# Editing a minibinder against a DUF4385 domain-containing protein

Our target is a DUF4385 domain-containing protein from a Pseudomonadota bacterium.

Target sequence: MKKQVPRRLTHAKKLAFEKRSKLETNDRAFNYQLNYKTLNLRENPLLYRVGRSEQGVLLVEPYKSEILPHWKFKTPEDAKVSSQAILKLFEAYKKNEDFIGMDMARKFLQMGYTRSRRYANHASGQKYAPDGSLLPFKNDDVKAASAEVFRKAWWEAETDEAYVLLKAIWQNAFG

Starting binder: MSDKLVKIARRFLERLAEYMSKESGPEYRAYVAYDKDRGYLFAMIAPSDSGESPEEAVRALRELLRRRRR

The predicted pose of the binder on its target:
Amino acid sequence: MKKQVPRRLTHAKKLAFEKRSKLETNDRAFNYQLNYKTLNLRENPLLYRVGRSEQGVLLVEPYKSEILPHWKFKTPEDAKVSSQAILKLFEAYKKNEDFIGMDMARKFLQMGYTRSRRYANHASGQKYAPDGSLLPFKNDDVKAASAEVFRKAWWEAETDEAYVLLKAIWQNAFG
Amino acid sequence: MSDKLVKIARRFLERLAEYMSKESGPEYRAYVAYDKDRGYLFAMIAPSDSGESPEEAVRALRELLRRRRR
Repeated sequence: MKKQVPRRLTHAKKLAFEKRSKLETNDRAFNYQLNYKTLNLRENPLLYRVGRSEQGVLLVEPYKSEILPHWKFKTPEDAKVSSQAILKLFEAYKKNEDFIGMDMARKFLQMGYTRSRRYANHASGQKYAPDGSLLPFKNDDVKAASAEVFRKAWWEAETDEAYVLLKAIWQNAFG
Repeated sequence: MSDKLVKIARRFLERLAEYMSKESGPEYRAYVAYDKDRGYLFAMIAPSDSGESPEEAVRALRELLRRRRR
């Protein structure tokens, strides 16, 4: 029964919510406990979880090794060539109904955006120094242009009808 | 949902059933149907020895969803 007003929950409802939430997090979140150095996710696909953002993008094989050689972001020209190559891999994965490949390609495009955006804002690509102090802010127009190229390609992957459908199915079934 | 997307979903779920069959004892099959009247895509993966046709599987899933709406 859904309650209309109170933020206060009975003890039993709190326990049930906490148990379900904990199980869903453990069972459906990206799993960092797997040995990705020896694991082939194309051969063991049911172990994959989408996770949040670009989690696992540098871990999940063989897809990382297939996509990373095409990933470059230093200049807008690099980003253009890189994003188009990765979108081509995305389409090849789609033709083979390889959702993990599609999702990994999406994650690399997202990482292209986030990494380029970070370097546009900070010279080292880091916001904080190891001692916790804030590094100098910088607005690098070249890296900002690279970020926009990746953002557009990332949007293409995220809004692809097949990707949206398959992602919903996968996340419903596994996470 | 277009016929193309339904075909993509069906083939995708068939591959999932194939992987499940390799990991467990029973052979699994995917059952997929699109209900145009309700706008629903119904899908189920179940052991192949269940004897269910795609229409029977869709009927069973619709019944489960109807009971869960309460």

Every structure and binding outcome we discuss is a computed prediction, not a measurement.

## L5→F + E23→V

We begin with L5→F + E23→V, which ranks lower than the starting binder. In the binder's first helix, L5 rests against target E161, A162 and L165, while E23 grazes target L46. The edited binder cannot be placed reliably. Phenylalanine may be too bulky at position 5, although we cannot separate the two edits. The starting binder remains the parent sequence, the one we build on.

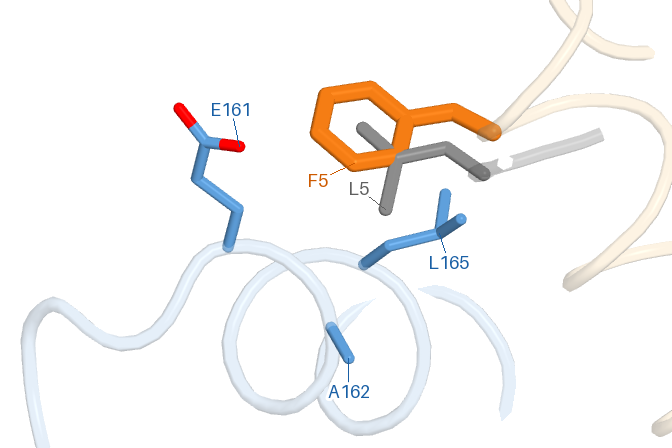
L5→F beside target E161, A162 and L165, with the old side chain gray, the new one orange and target residues blue. Each close-up shows one of several predicted models, with close polar atoms joined by dashes; a bond that most other predictions lack is treated as absent in the text.

## I8→M + G39→N + Y40→I + L41→F

I8→M + G39→N + Y40→I + L41→F is predicted to improve binding. Binder I8 touches target L166; in a shifted pose, the longer methionine also reaches E97 and A162. On the binder's second strand, F41 now brushes target I169, while positions 39 and 40 still lack stable partners. Extra packing may explain the gain, and all four edits enter the parent sequence.

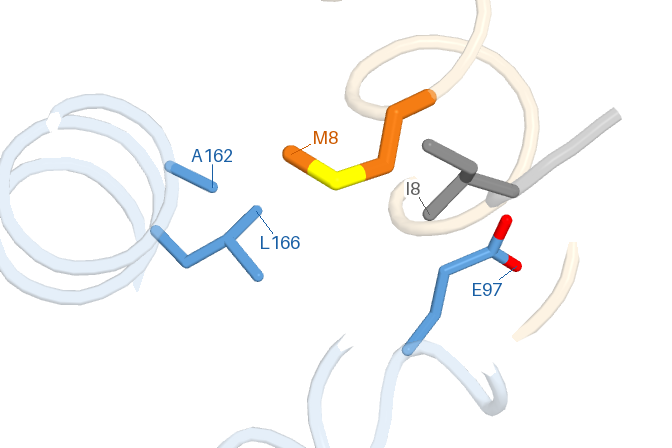
I8→M with target E97, A162 and L166.

## F12→D + E23→K + Y28→F + R68→F

With F12→D + E23→K + Y28→F + R68→F, the design ranks far lower, and we discard it. Binder F12 sits among target F99, L166, I169 and W170, whereas the other edited positions make little or no contact. No dependable pose emerges afterward. Aspartate is the likeliest culprit, since burying a charge among hydrophobic side chains is costly.

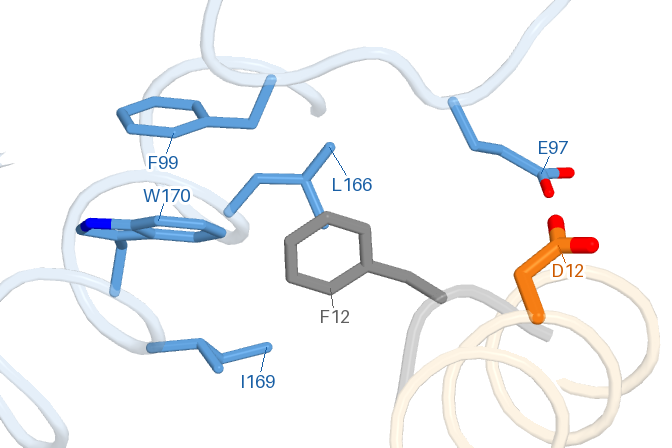
F12→D, laid onto the earlier pose, with target E97, F99, L166, I169 and W170.

## Y28→W + F42→V

Y28→W + F42→V leaves predicted binding about the same. The pose moves, but neither binder position holds a lasting contact with the target before or after, which fits the neutral result. We keep the parent sequence.

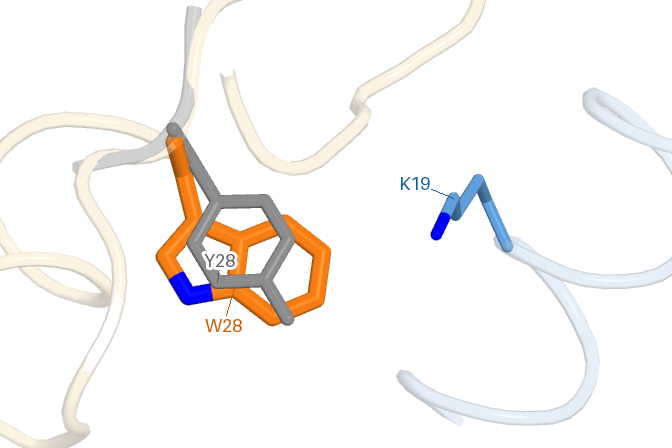
Y28→W near target K19, with the old binder laid onto the new pose.

## L13→V + Y19→R + P47→E

Now take L13→V + Y19→R + P47→E, which ranks far higher and becomes the parent sequence. Binder R19 preserves the tyrosine's packing against target P45 and L46 and adds a hydrogen bond to the backbone of target E43. Arginine plausibly suits this spot because its stem can pack while its tip donates hydrogen bonds. Binder V13 keeps the contact with target I169, and position 47 remains without a partner. The pose also shifts, so no single edit earns the credit.

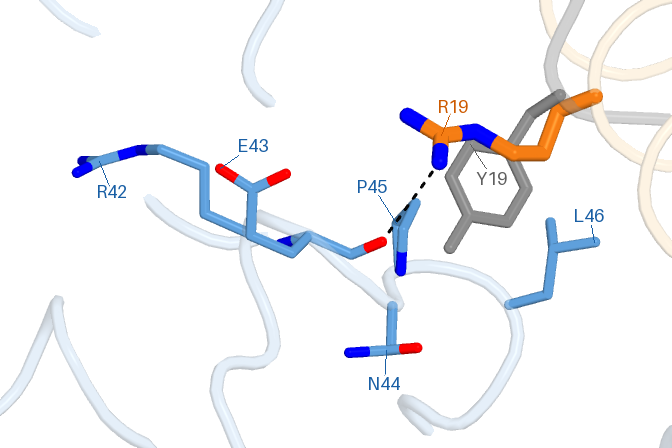
Y19→R with target R42, E43, N44, P45 and L46.

## F12→W + I45→W + R68→L

F12→W + I45→W + R68→L is expected to hurt binding badly, so we drop it. In the parent sequence, binder F12 occupies the hydrophobic patch around target W170, I45 skims target T10, and R68 has no regular partner. The new design has no trustworthy placement. Tryptophan may be too large for the patch, though the added bulk at 45 could also matter.

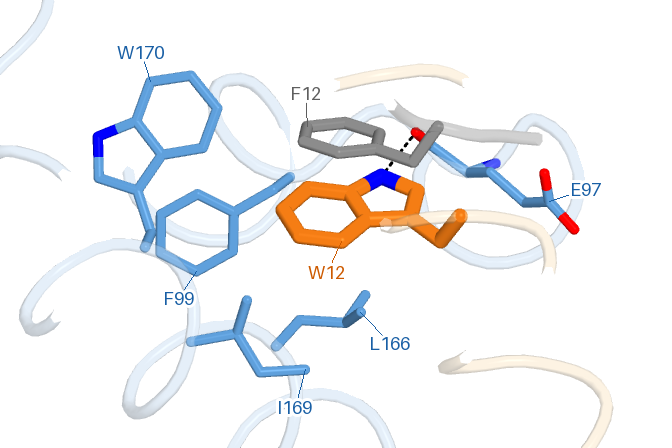
F12→W with target E97, F99, L166, I169 and W170.

## M1→A + Y28→E + F41→M + L61→F

The design carrying M1→A + Y28→E + F41→M + L61→F is predicted to bind far worse. Binder M1 and F41 both lean on target L165. In the altered pose, alanine loses that contact and M41 moves to target I169 and N172, while positions 28 and 61 stay unengaged. Uncovering L165 may be part of the cost. We keep none of these edits.

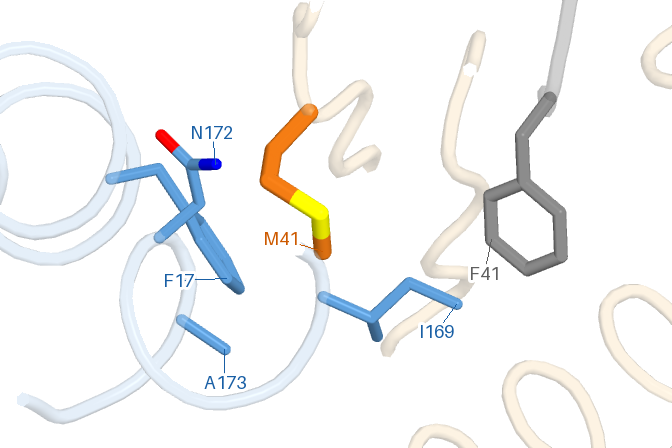
F41→M with target F17, I169, N172 and A173, the old binder laid onto the new pose.

## E23→H + G25→A + F41→Q

E23→H + G25→A + F41→Q ranks far below the parent sequence and is set aside. The binder adopts a different pose, with position 23 leaving target L46 and position 41 leaving target L165; position 25 has no stable contact either way. Polar glutamine is probably a poor substitute for a ring lying against leucine, but it is not tested alone.

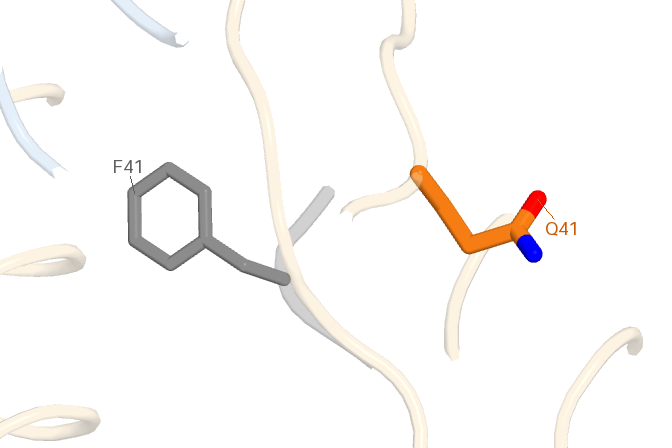
F41→Q, with the old binder laid onto the new pose and no target residue near enough to draw.

## F41→Y + E52→Q

F41→Y + E52→Q is predicted to impair binding severely. As the pose shifts, tyrosine gives up the phenylalanine's contact with target L165, and binder E23 loses target L46. Neither residue at 52 engages the target. We might infer that even an added hydroxyl is unwelcome at 41, although the lost charge at 52 could contribute. The parent sequence stands.

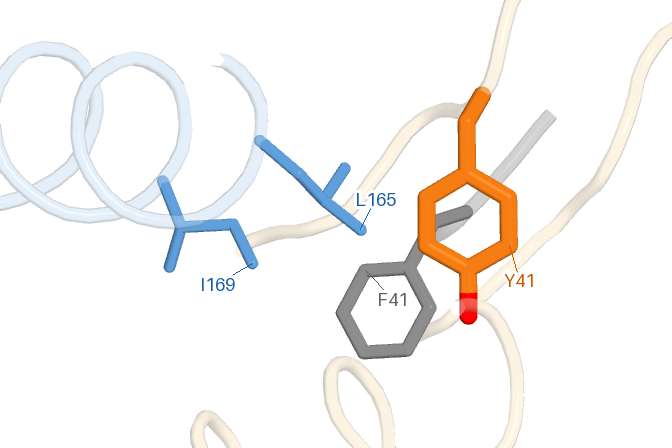
F41→Y with target L165 and I169.

## Y28→V + A46→I

Next comes Y28→V + A46→I, which ranks lower and is not kept. The pose shifts, yet neither binder position has a persistent target contact before or after. Here the contacts do not explain the result.

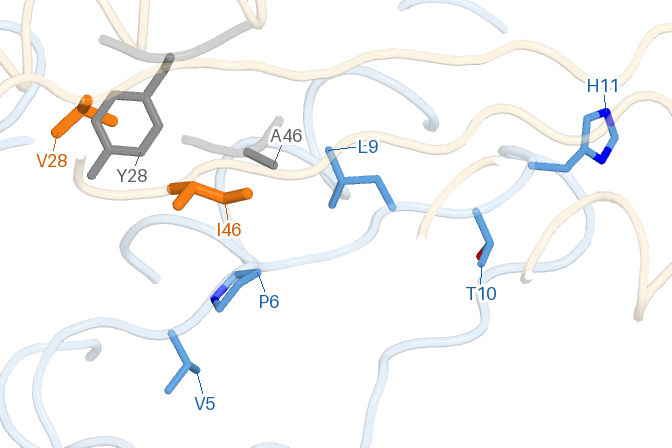
A46→I and Y28→V with target V5, P6, L9, T10 and H11.

## L16→I + L65→A

With L16→I + L65→A, the design is predicted to bind better, and both edits join the parent sequence. Binder I16 lies against target W170 and F174, as leucine does, and position 65 in the second helix stays off the interface.

Those contacts explain little, but notice the pose. After the shift, the binder's second strand forms backbone hydrogen bonds along target K14 to R20, and binder Y28 hydrogen-bonds to target S21. This pairing may underlie the gain, though we cannot say which edit encourages it.

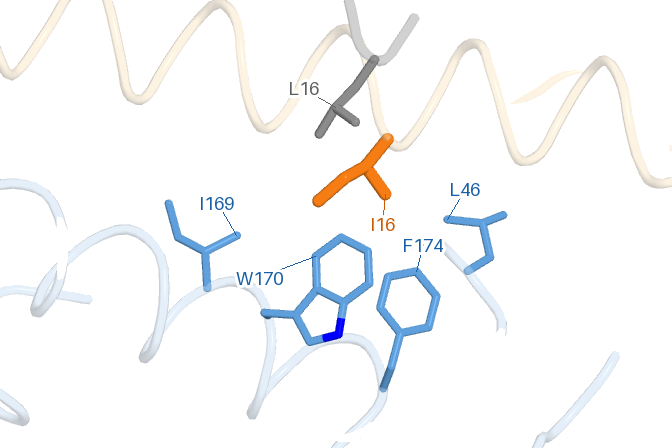
L16→I with target L46, I169, W170 and F174.

## L5→D + A46→Q

L5→D + A46→Q is expected to hurt binding greatly, and we leave it behind. Leucine's packing against target E161, A162 and L165 gives way to an aspartate near E161, where the negative charges presumably repel. Position 46 touches target R20 lightly in both designs. In the shifted pose, binder Y28 loses target S21, and binder F41 gains target L165 but loses its backbone bond to K14.

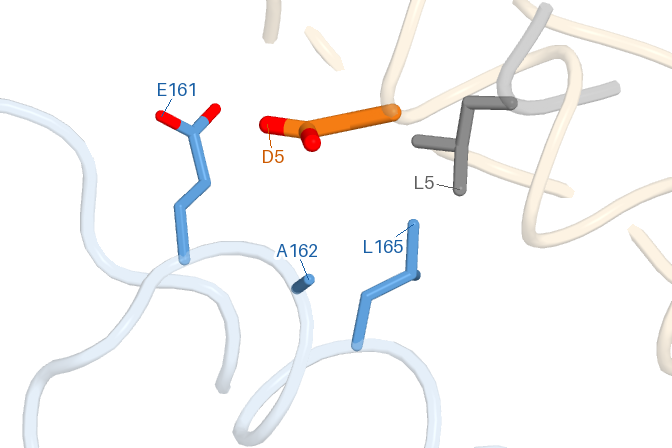
L5→D with target E161, A162 and L165.

## F12→Y + A43→M + R68→E

For F12→Y + A43→M + R68→E, the ranking is far lower, so the parent sequence stays. Tyrosine retains the hydrophobic neighbors of binder F12, though its hydroxyl may be costly to bury. Binder A43 bonds to the backbone of target A16 and E18 and touches F17; methionine instead meets target I169 and A173. Position 68 loses its faint contact with target L15 and A16. Disrupted strand pairing could therefore matter as much as the tyrosine.

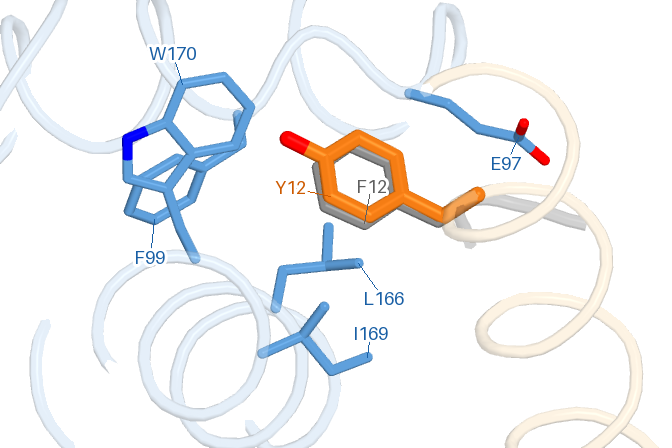
F12→Y with target E97, F99, L166, I169 and W170, the old binder laid onto the new pose.

## R15→K + M44→L + E47→L

R15→K + M44→L + E47→L is predicted to impair binding and is not carried forward. Lysine preserves the salt bridge to target E97. Binder position 44, however, trades target E18 and R20 for L9, and position 47 loses its hydrogen bonds and packing along target R20 to K22. Binder M20 and Y28 also lose contacts. The strand edits look more responsible than the lysine.

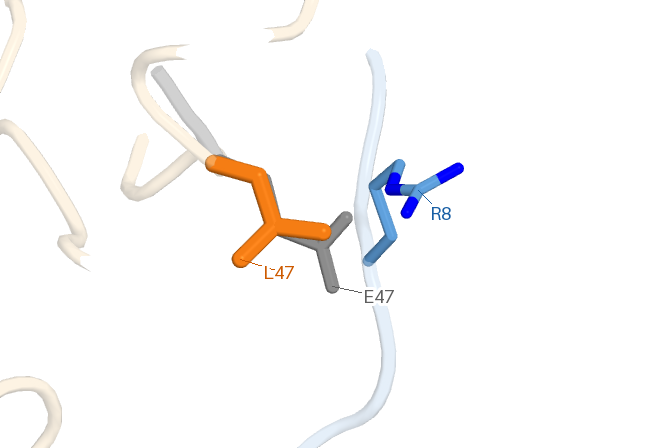
E47→L near target R8, with the old binder laid onto the new pose.

## R15→L + R19→M + Y28→R

The design with R15→L + R19→M + Y28→R ranks lower. Leucine cannot form the salt bridge to target E97, and binder R28 only grazes target S21, without the tyrosine's hydrogen bond. Methionine still covers target P45 and L46, but binder E47 loses its backbone bond to target R20. Lost polar contacts are a reasonable explanation, and we retain the parent sequence.

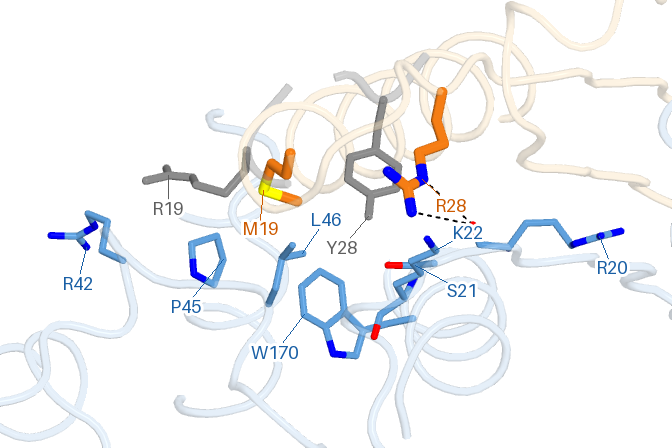
R19→M and Y28→R with target R20, S21, K22, R42, P45, L46 and W170.

## N39→G + I40→L + F41→L + E47→L

N39→G + I40→L + F41→L + E47→L is predicted to bind worse and is dropped. Binder positions 39 and 40 lose light contacts around target K14. Position 41 gives up its backbone bonds to target K14 and A16, merely brushing L165 and I169, and position 47 detaches. Leucine can make the same backbone bonds, so these side chains probably act indirectly, by changing how the strand sits.

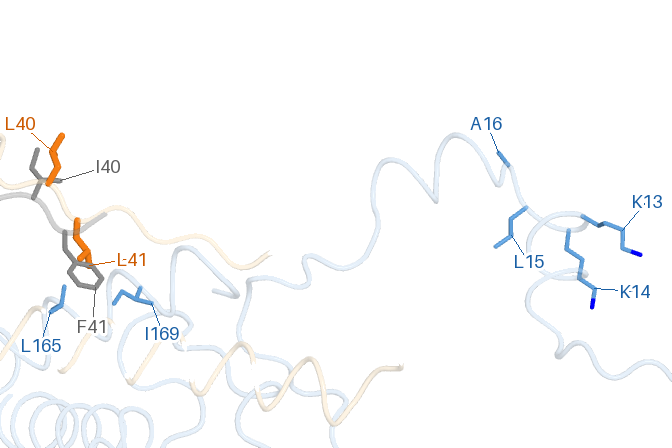
F41→L and I40→L with target K13, K14, L15, A16, L165 and I169.

## N39→M + F42→Q + A46→L

N39→M + F42→Q + A46→L ranks far lower, leaving the parent sequence unchanged. Binder position 39 leaves target K14, position 42 leaves target A16, and position 46 moves from target R20 to H11. The backbone bond between binder F41 and target K14 goes too. The strand seems displaced, though we cannot assign that to one edit.

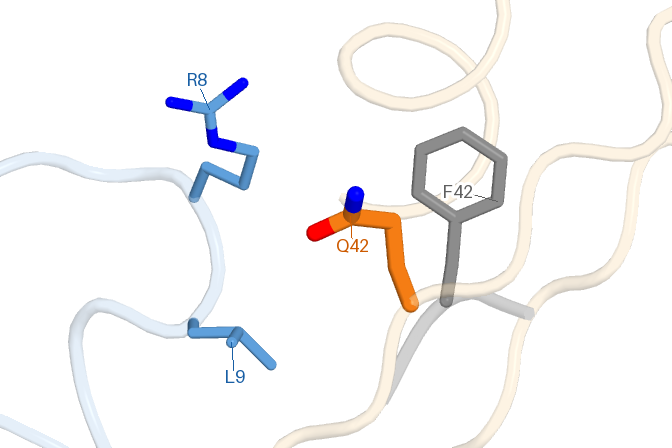
F42→Q with target R8 and L9, the old binder laid onto the new pose.

## What this target wants from a binder

The best design carries I8→M + L13→V + L16→I + Y19→R + G39→N + Y40→I + L41→F + P47→E + L65→A. It ranks far higher than the start, and its interface is predicted with confidence.

Final binder: MSDKLVKMARRFVERIAERMSKESGPEYRAYVAYDKDRNIFFAMIAESDSGESPEEAVRALRELARRRRR

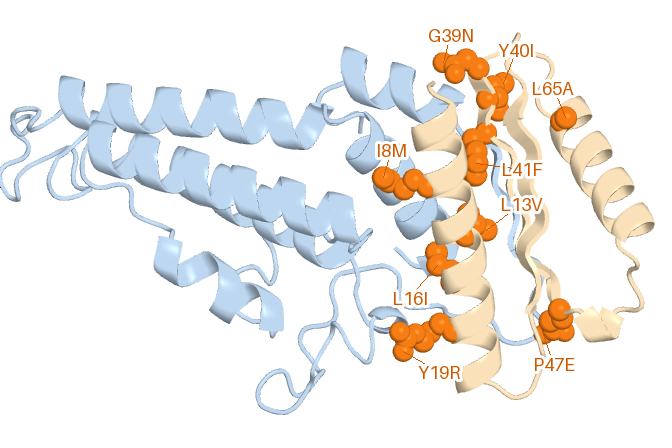
The final complex, with the target pale blue, the binder pale orange and side chains that differ from the start as orange spheres.

The predictions favor a binder helix with a fitted hydrophobic face: L5 against target A162 and L165, F12 among target F99, L166, I169 and W170, and V13, I16 and M20 continuing toward target F174. Alongside, positive side chains at binder 11 and 15 pair with target E97, and a long one at 19 covers target P45 and L46.

They also favor a binder strand, from 41 to 47, paired with the backbone of target K14 to R20. That arrangement has phenylalanine at 41 and 42, a small alanine at 43, methionine at 44 and glutamate at 47, supported by binder Y28 at target S21 and binder E52 at target R20.

Because the edits come in groups, our cautions are inferences. The predictions argue against aspartate or an aromatic ring at binder position 5, replacing phenylalanine at 12 or 41 even with tyrosine, removing the charge at 15, and strand edits that pull the paired backbones apart.